User: The target is a winged helix-turn-helix transcriptional regulator from Gemmataceae.

Target sequence: MMELREARPIARMLAGLSEPTRLMIALCLLERPHYVGELSEILKMPMVNVSHHLGVLKQAGLVEDTREGRRVLYRLREGVLDAASGPDTHVVLNLGPYRLWITEPPPVQPVNWQQGRKRGRPRRHKRSH

Starting binder: MKLLKRKRFTENGNSITVEVYEDDGEIKLVLSFENEITSDNEKTVKQAFDELAKILFEEIAKQ

Predicted starting complex, target first:
């Protein structure tokens, strides 16, 4: 049996997040969908660089885009990342049948992207019934 | 919940830890950041996600 075929989508998602800028973009998109210009301003990064990173995230199966008139709106693909509630702030990355919990150190002096990663995320579903 | 593996990657005073737990026959993967993520963490972020991929490939191969 070809186990590698079943692992490739998971490997692509992990590779897509294995770069600090792309991880930060994914966390911004967890909060809400964004246009490239908005991410450029948030990250203080040229739009061409942000657009390149979004392309890599799209090829990794992490984000999708929709056209809204002359602009393109990017969002996380459904079910890829979830904010989780609990004693520690964390994010859940869904990797097929596996889950990756991403935890943060206690906040000291929040920076822009860290402020969007608050403790006690509101969207915890289907973990306990 | 039982700790099976812990690996820490450190660069320039910043650390990222990968942990594997077992809970009720399922593995649980945890990625922890000791500091904020910046562009200066490129090596450690890559190392951590590479380790996660390795762990998952090994786990899938057991199936």
């Amino acid at each position: 049996m070809m186990e590698l075929r079943e692992a490739r989508p998971i490997a692509r998602m992990l590779a897509g997040l294995s770069e600090p800028t792309r991880l930060m973009i994914a966390l911004c998109l967890l909060e809400r969908p964004h246009y490239v210009g908005e991410l450029s301003e948030i990250l203080k990064m040229p739009m061409v660089n942000v657009s390149h990173h979004l392309g890599v995230l799209k090829q990794a199966g992490l984000v999708e885009d929709t056209r809204e008139g002359r602009r393109v709106l990017y969002r996380l693909r459904e079910g890829v990342l979830d904010a989780a509630s609990g004693p520690d702030t964390h994010v859940v990355l869904n990797l097929g049948p596996y889950r990756l919990w991403i935890t943060e150190p206690p906040p000291v002096q929040p920076v822009n992207w860290q402020q969007g990663r608050k403790r006690g995320r509101p969207r915890r579903h289907k973990r306990s019934h | 919940m039982k700790l099976l593996k812990r690996k820490r990657f450190t660069e320039n005073g910043n650390s990222i830890t990968v942990e594997v737990y077992e809970d009720d026959g399922e593995i649980k993967l945890v990625l922890s950041f000791e500091n904020e993520i910046t562009s200066d963490n490129e090596k450690t972020v890559k190392q951590a996600f590479d380790e996660l991929a390795k762990i998952l490939f090994e786990e899938i191969a057991k199936q």

Model: Every structure and outcome here is a prediction from a modeled interface, not a measurement.

User: Take the starting binder as the template. Its I27 rests on target Y98, and its E42 touches target P20 near the like-charged E19. How does I27H+E42Q fare?

Model: It scores below the template. Q42 keeps P20 and removes the charge conflict, but H27 has no stable partner. Losing the hydrophobic contact with Y98 may outweigh any electrostatic relief.

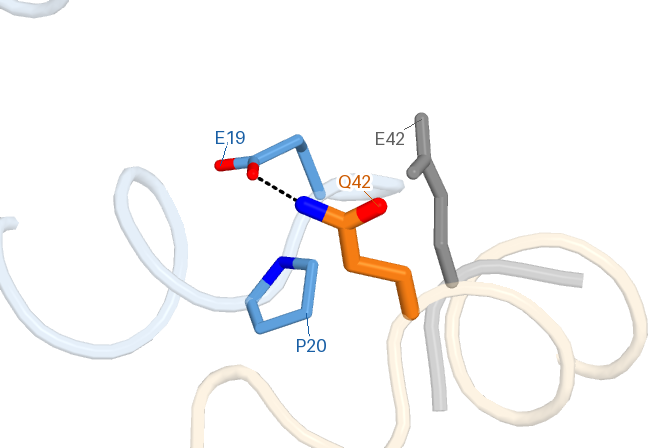
Binder E42Q beside target E19 and P20, with the old side chain gray, the new one orange and target residues blue. In every panel, a dashed line is a polar contact in that particular model; the discussion ignores those that don't recur across predictions.

User: What about V30L+F49N? Strand residue V30 grazes target L100, W101 and T103, while helix residue F49 lies against target L14, L17 and S18.

Model: This mutant scores far below the template. L30 meets W101, binder L52 gains L14, and N49 hydrogen-bonds to S18 and the backbone of L14 and L17. Those bonds probably cannot repay the loss of a large ring among leucines.

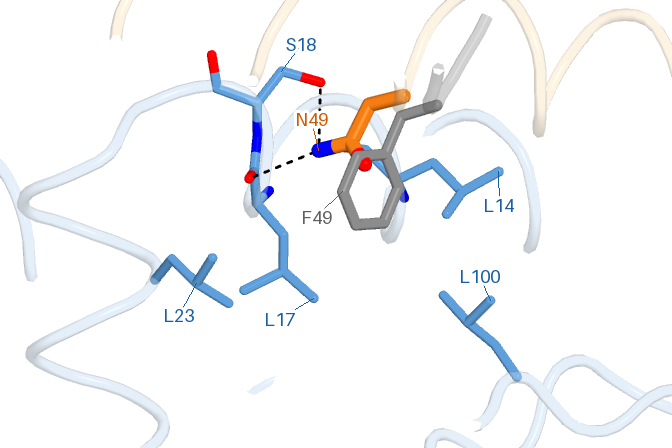
Binder F49N with target L14, L17, S18, L23 and L100.

User: Binder L31 pairs its backbone with target W101 and T103 and touches I102; binder A61 skims target E3. What does L31F+A61F do?

Model: It scores below the template. F31 keeps those contacts and adds target L23, while F61 finds no lasting partner. Binder F33 loses L23 and I102, suggesting that the new ring at 31 displaces its neighbor.

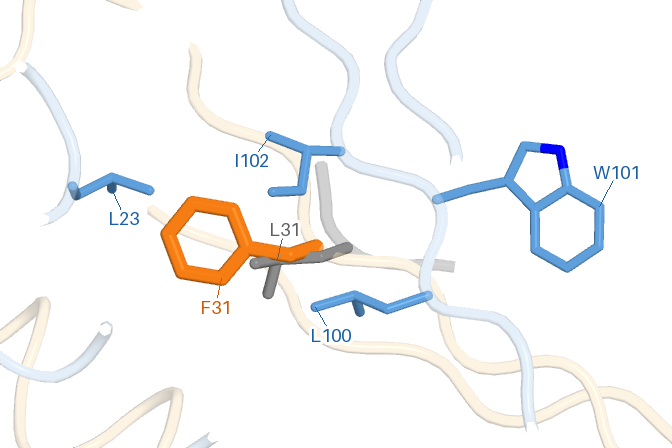
Binder L31F among target L23, L100, W101 and I102.

User: And S32K+F49L? S32 hydrogen-bonds to target T103, and F49 covers target L14, L17 and S18.

Model: The pair scores far below the template. K32 loses the hydrogen bond, and L49 only brushes target L17 and L23. Leucine seems too small to replace the ring, though the missing bond could also contribute.

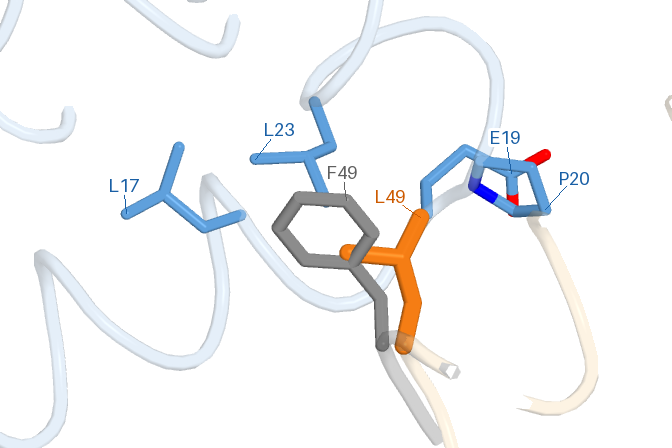
Binder F49L near target L17, E19, P20 and L23, with the old binder overlaid on the new pose.

User: Loop residue I37 sits against target P20 and L23, and helix residue L56 against target Y98. What happens with I37W+L56F?

Model: That scores far below the template. W37 keeps P20 but trades L23 for target P106, while F56 retains Y98 and adds target M2 and I10. The bulkier groups may fit poorly, but the contacts do not explain so large a drop.

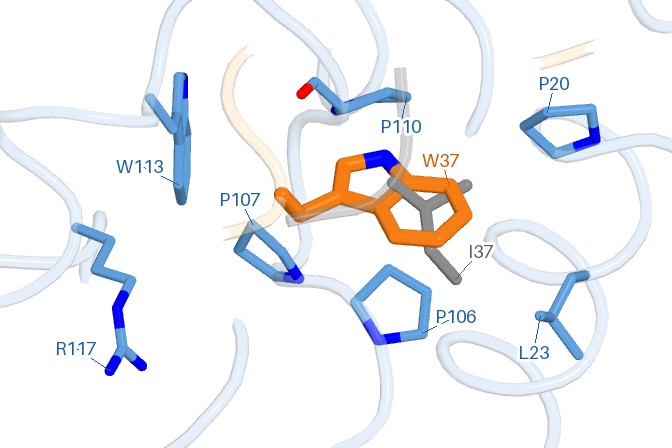
Binder I37W with target residues including P20, L23 and P106.

User: How about V30W+I37Q? V30 lightly contacts the target strand, and I37 leans on target P20 and L23.

Model: It scores about level with the template, which stays. W30 lies against target W101 and T103, while Q37 makes no consistent contact. The pose shifts, with binder F33 gaining target E104 and P106 and binder I27 losing Y98. Gains along the strand may offset the losses.

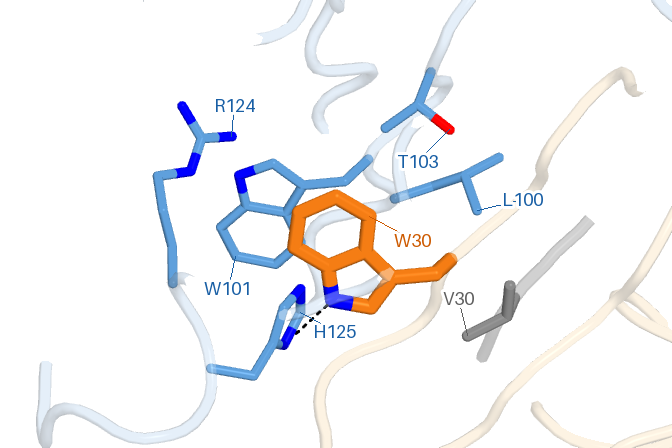
Binder V30W with target residues including L100, W101 and T103.

User: Binder L29 touches target L100 and pairs with the W101 backbone. Binder I60 contacts target E3, A7 and Y98. Where does L29I+I60H score?

Model: Far below the template. I29 keeps the same partners, and H60 touches target M2 and hydrogen-bonds to Y98 but leaves E3 and A7. Binder I27 also loses Y98, and binder F57 loses target A11. Looser hydrophobic packing is a plausible cause, and either substitution could be responsible.

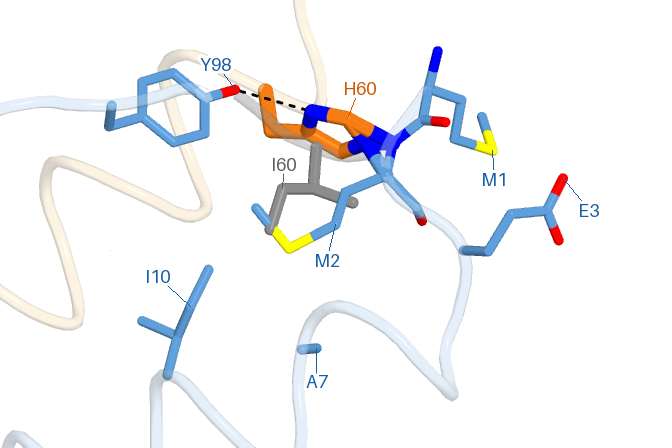
Binder I60H with target M1, M2, E3, A7, I10 and Y98.

User: What of K28L+E42D? K28 lies along target W101, and E42 touches target P20 close to E19.

Model: The mutant scores below the template. Both packing contacts survive, and the shorter D42 avoids E19. Binder V30 gains W101, and binder L29 adds a backbone bond to target R99. These apparently helpful changes leave the decline unexplained.

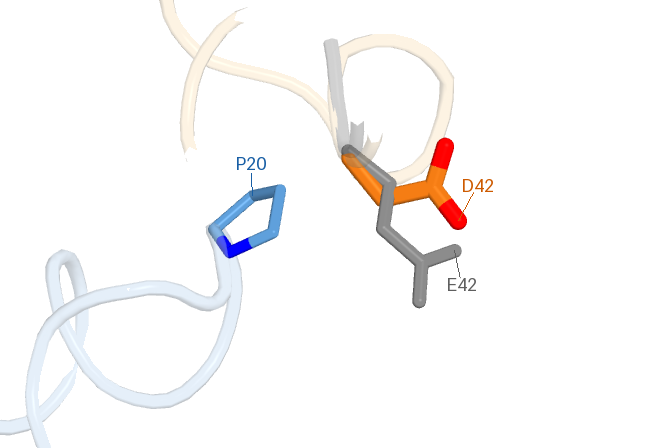
Binder E42D beside target P20.

User: Consider L29A+E59A, where L29 contacts target L100 and E59 rests on target Y98.

Model: Together they score far below the template. A29 still touches L100 and bonds to the backbones of target R99 and W101. A59 loses Y98 and binder I60 loses target A7, although binder F33, E36 and I37 gain target P106. The alanines probably leave L100 and Y98 less well covered.

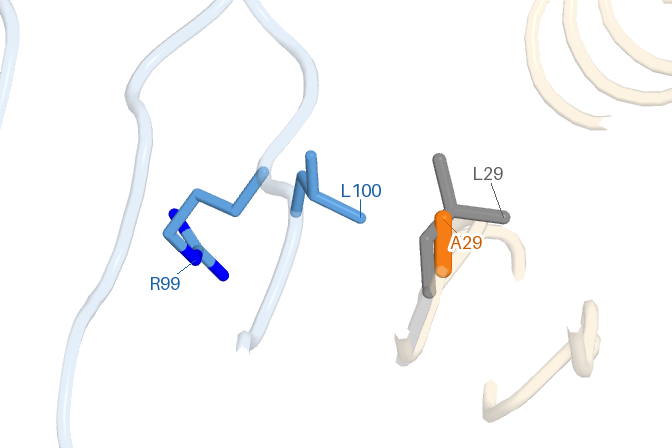
Binder L29A beside target R99 and L100.

User: Neither E36 in the binder's loop nor K54 in its helix has a stable target contact. What comes of E36P+K54E?

Model: This mutant scores above the template and replaces it. Neither new residue holds a target contact, so the reason may be indirect. Proline could stiffen the loop leading into binder I37, or the charge reversal could improve the helix's electrostatics. Both substitutions carry forward.

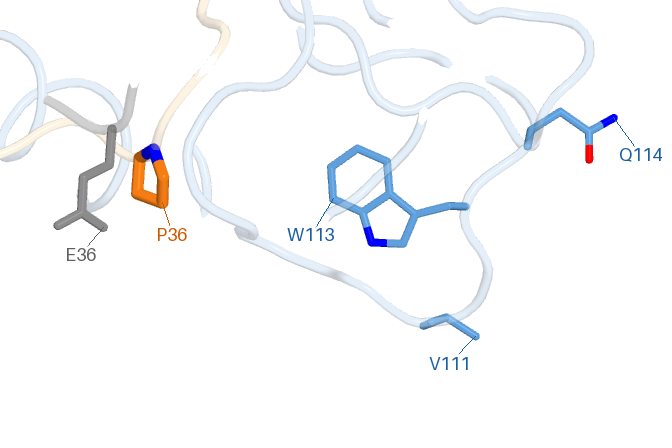
Binder E36P with target V111, W113 and Q114.

User: On this template, I37 touches target P20, L23, M24 and P106, and F49 still covers target L14, L17 and S18. How does I37S+F49M do?

Model: It scores far below the template, and no reliable binding arrangement emerges, so new contacts cannot be assigned. Giving up a branched hydrophobic group and an aromatic ring together may remove too much support from the target's helices.

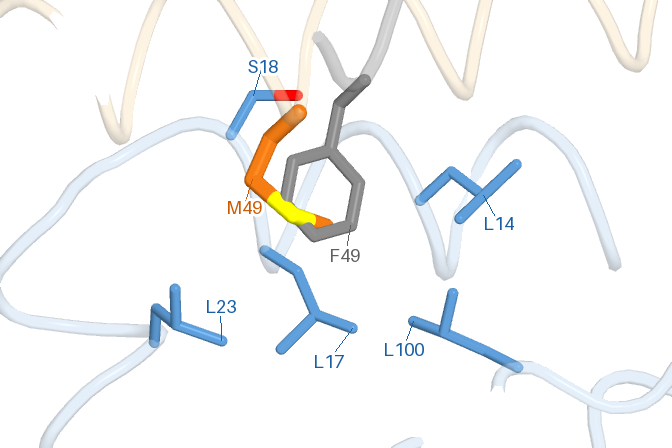
Binder F49M with target L14, L17, S18, L23 and L100.

User: And I27V+L29N? These strand positions contact target Y98 and L100, respectively.

Model: That scores below the template. V27 loses Y98, and N29 moves from L100 to Y98 while keeping its backbone bond to target W101. The binder's helix gains contacts, but its F33 loses the backbone bond to target T103. Reduced hydrophobic cover and frayed strand pairing are likely contributors.

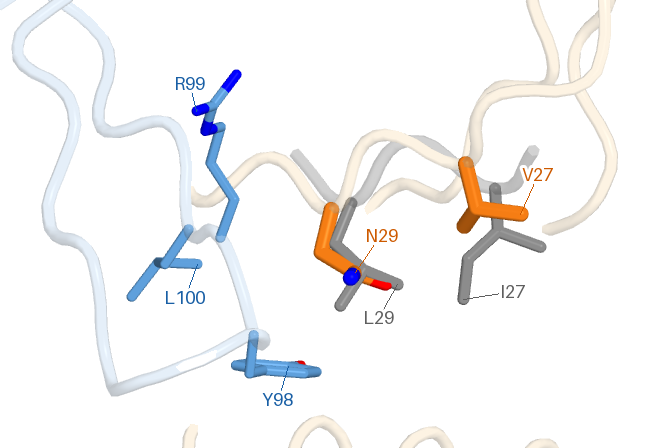
Binder I27V+L29N beside target Y98, R99 and L100.

User: What about L29V+L31F? L29 touches target L100, L31 touches target I102, and both pair with the target's backbone.

Model: The result scores far below the template. Both keep their backbone bonds and V29 retains L100, but F31 loses I102. Binder F49 gains target L23, while binder F33 loses its bond to target T103. A ring at 31 again seems to disturb F33, although valine may share the blame.

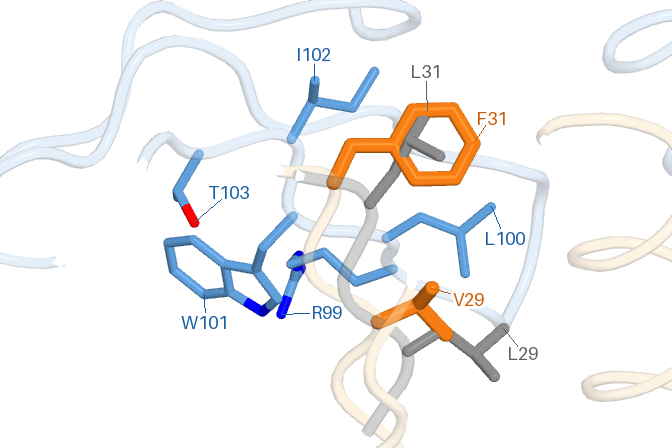
Binder L29V+L31F along target R99, L100, W101, I102 and T103.

User: How does L31A+T38A compare? L31 rests on target I102, and loop residue T38 only grazes target P20.

Model: It scores above the template, so both substitutions join the new template. A31 gives up I102 but keeps its backbone bonds to target W101 and T103, and A38 still grazes P20. Binder I37 gains packing and a backbone hydrogen bond with target E104. Less bulk may let the strand and loop settle closer, though neither substitution is tested alone.

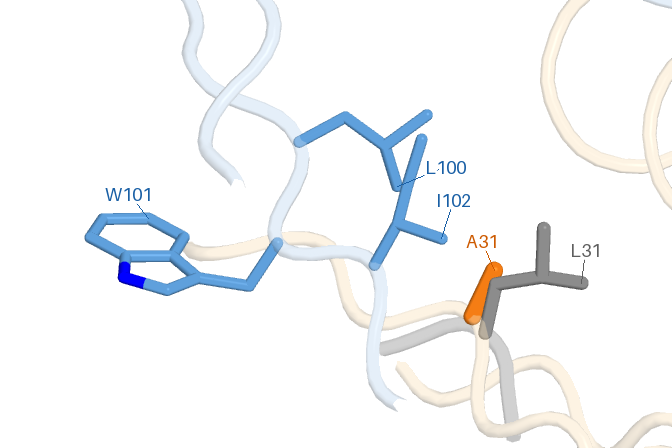
Binder L31A beside target L100, W101 and I102.

User: In the binder's helix, L52 meets target L100 and L56 meets target Y98. What does L52N+L56V give?

Model: A mutant that scores far below the template, with no dependable placement on the target. The leucines probably seal the helix against the target strand's hydrophobic face, a job for which polar asparagine and shorter valine seem poorly suited together.

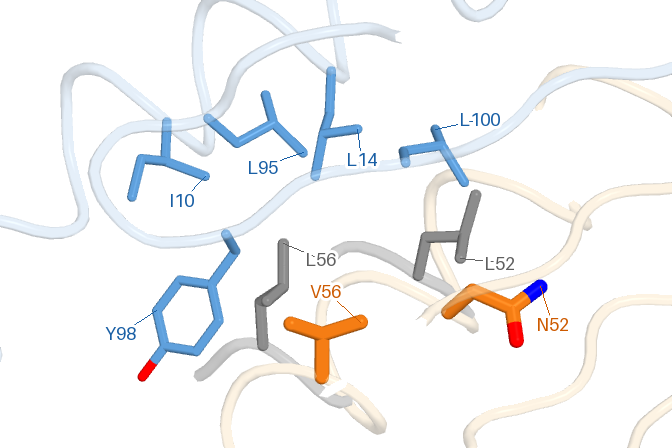
Binder L52N+L56V overlaid on the earlier design's pose, with target I10, L14, L95, Y98 and L100.

User: Binder F49 contacts target L14, L17 and S18, and binder I60 now touches target M2, L4, A7 and Y98. What about F49W+I60W?

Model: It scores roughly even with the template, which is kept. W49 retains its partners, adds target L23 and I102, and hydrogen-bonds to the backbone of L14 and L17. W60 trades L4 for target I10, while binder F57 loses target A7 and A11. A larger aromatic appears tolerable at 49, with any gain perhaps canceled near the helix end.

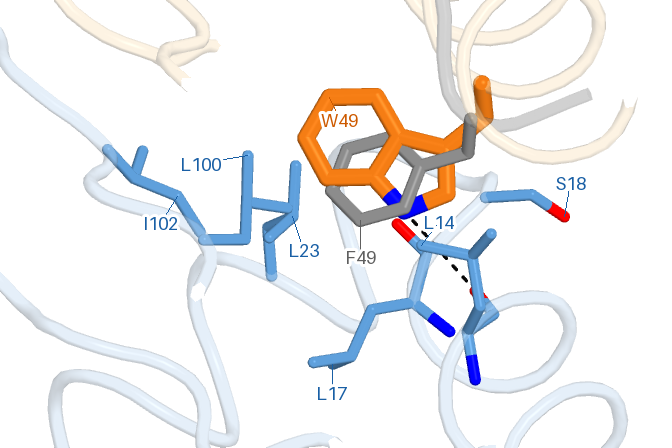
Binder F49W among target L14, L17, S18, L23, L100 and I102.

User: Binder F33 touches target L23, I102 and E104 and pairs with the T103 backbone. Binder V45 sits on target S18, E19 and P20. How does F33H+V45F fare?

Model: It scores far below the template. H33 keeps E104 and bonds to T103 but loses L23 and I102. F45 extends to L23, and binder I37 loses its hold on E104. Histidine is probably too polar for this hydrophobic patch, and F45 may crowd it.

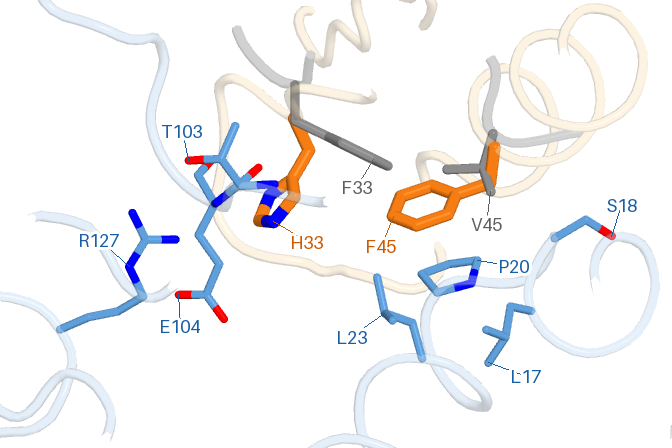
Binder F33H+V45F with target residues including S18, P20, L23, T103 and E104.

User: Which design is best overall, and what does this target want from a binder?

Model: The best carries L31A+E36P+T38A+K54E. It scores above the starting binder, and its interface is predicted with confidence.

Final binder: MKLLKRKRFTENGNSITVEVYEDDGEIKLVASFENPIASDNEKTVKQAFDELAEILFEEIAKQ

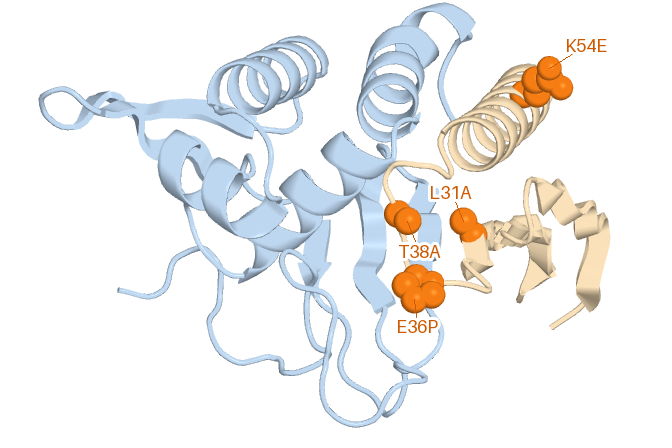
The whole final complex, with the target pale blue, the binder pale orange and side chains that differ from the start as orange spheres.

The predictions favor a binder strand whose backbone at 29, 31 and 33 pairs with target W101 and T103. Along it, they favor I27 on target Y98, leucine at 29 on target L100, a small residue at 31, S32 bonding to T103, and phenylalanine at 33 against target L23 and I102. In the preferred loop, P36 and A38 flank I37, which bridges target P20, L23, M24 and E104.

On the binder's helix, they favor compact V45, a large aromatic at 49 against target L14, L17 and S18, and leucines at 52 and 56 over L100 and Y98. Hydrophobic F57 and I60 cover the area around target A7.

They disfavor mutants with a ring at 31, a nonaromatic residue at 49, or smaller or more polar residues at 27, 29, 33 and 52. Extra contacts or relief of the charge conflict at binder E42 do not ensure better predicted binding. Because every mutant pairs two substitutions, each preference at a single position remains an inference.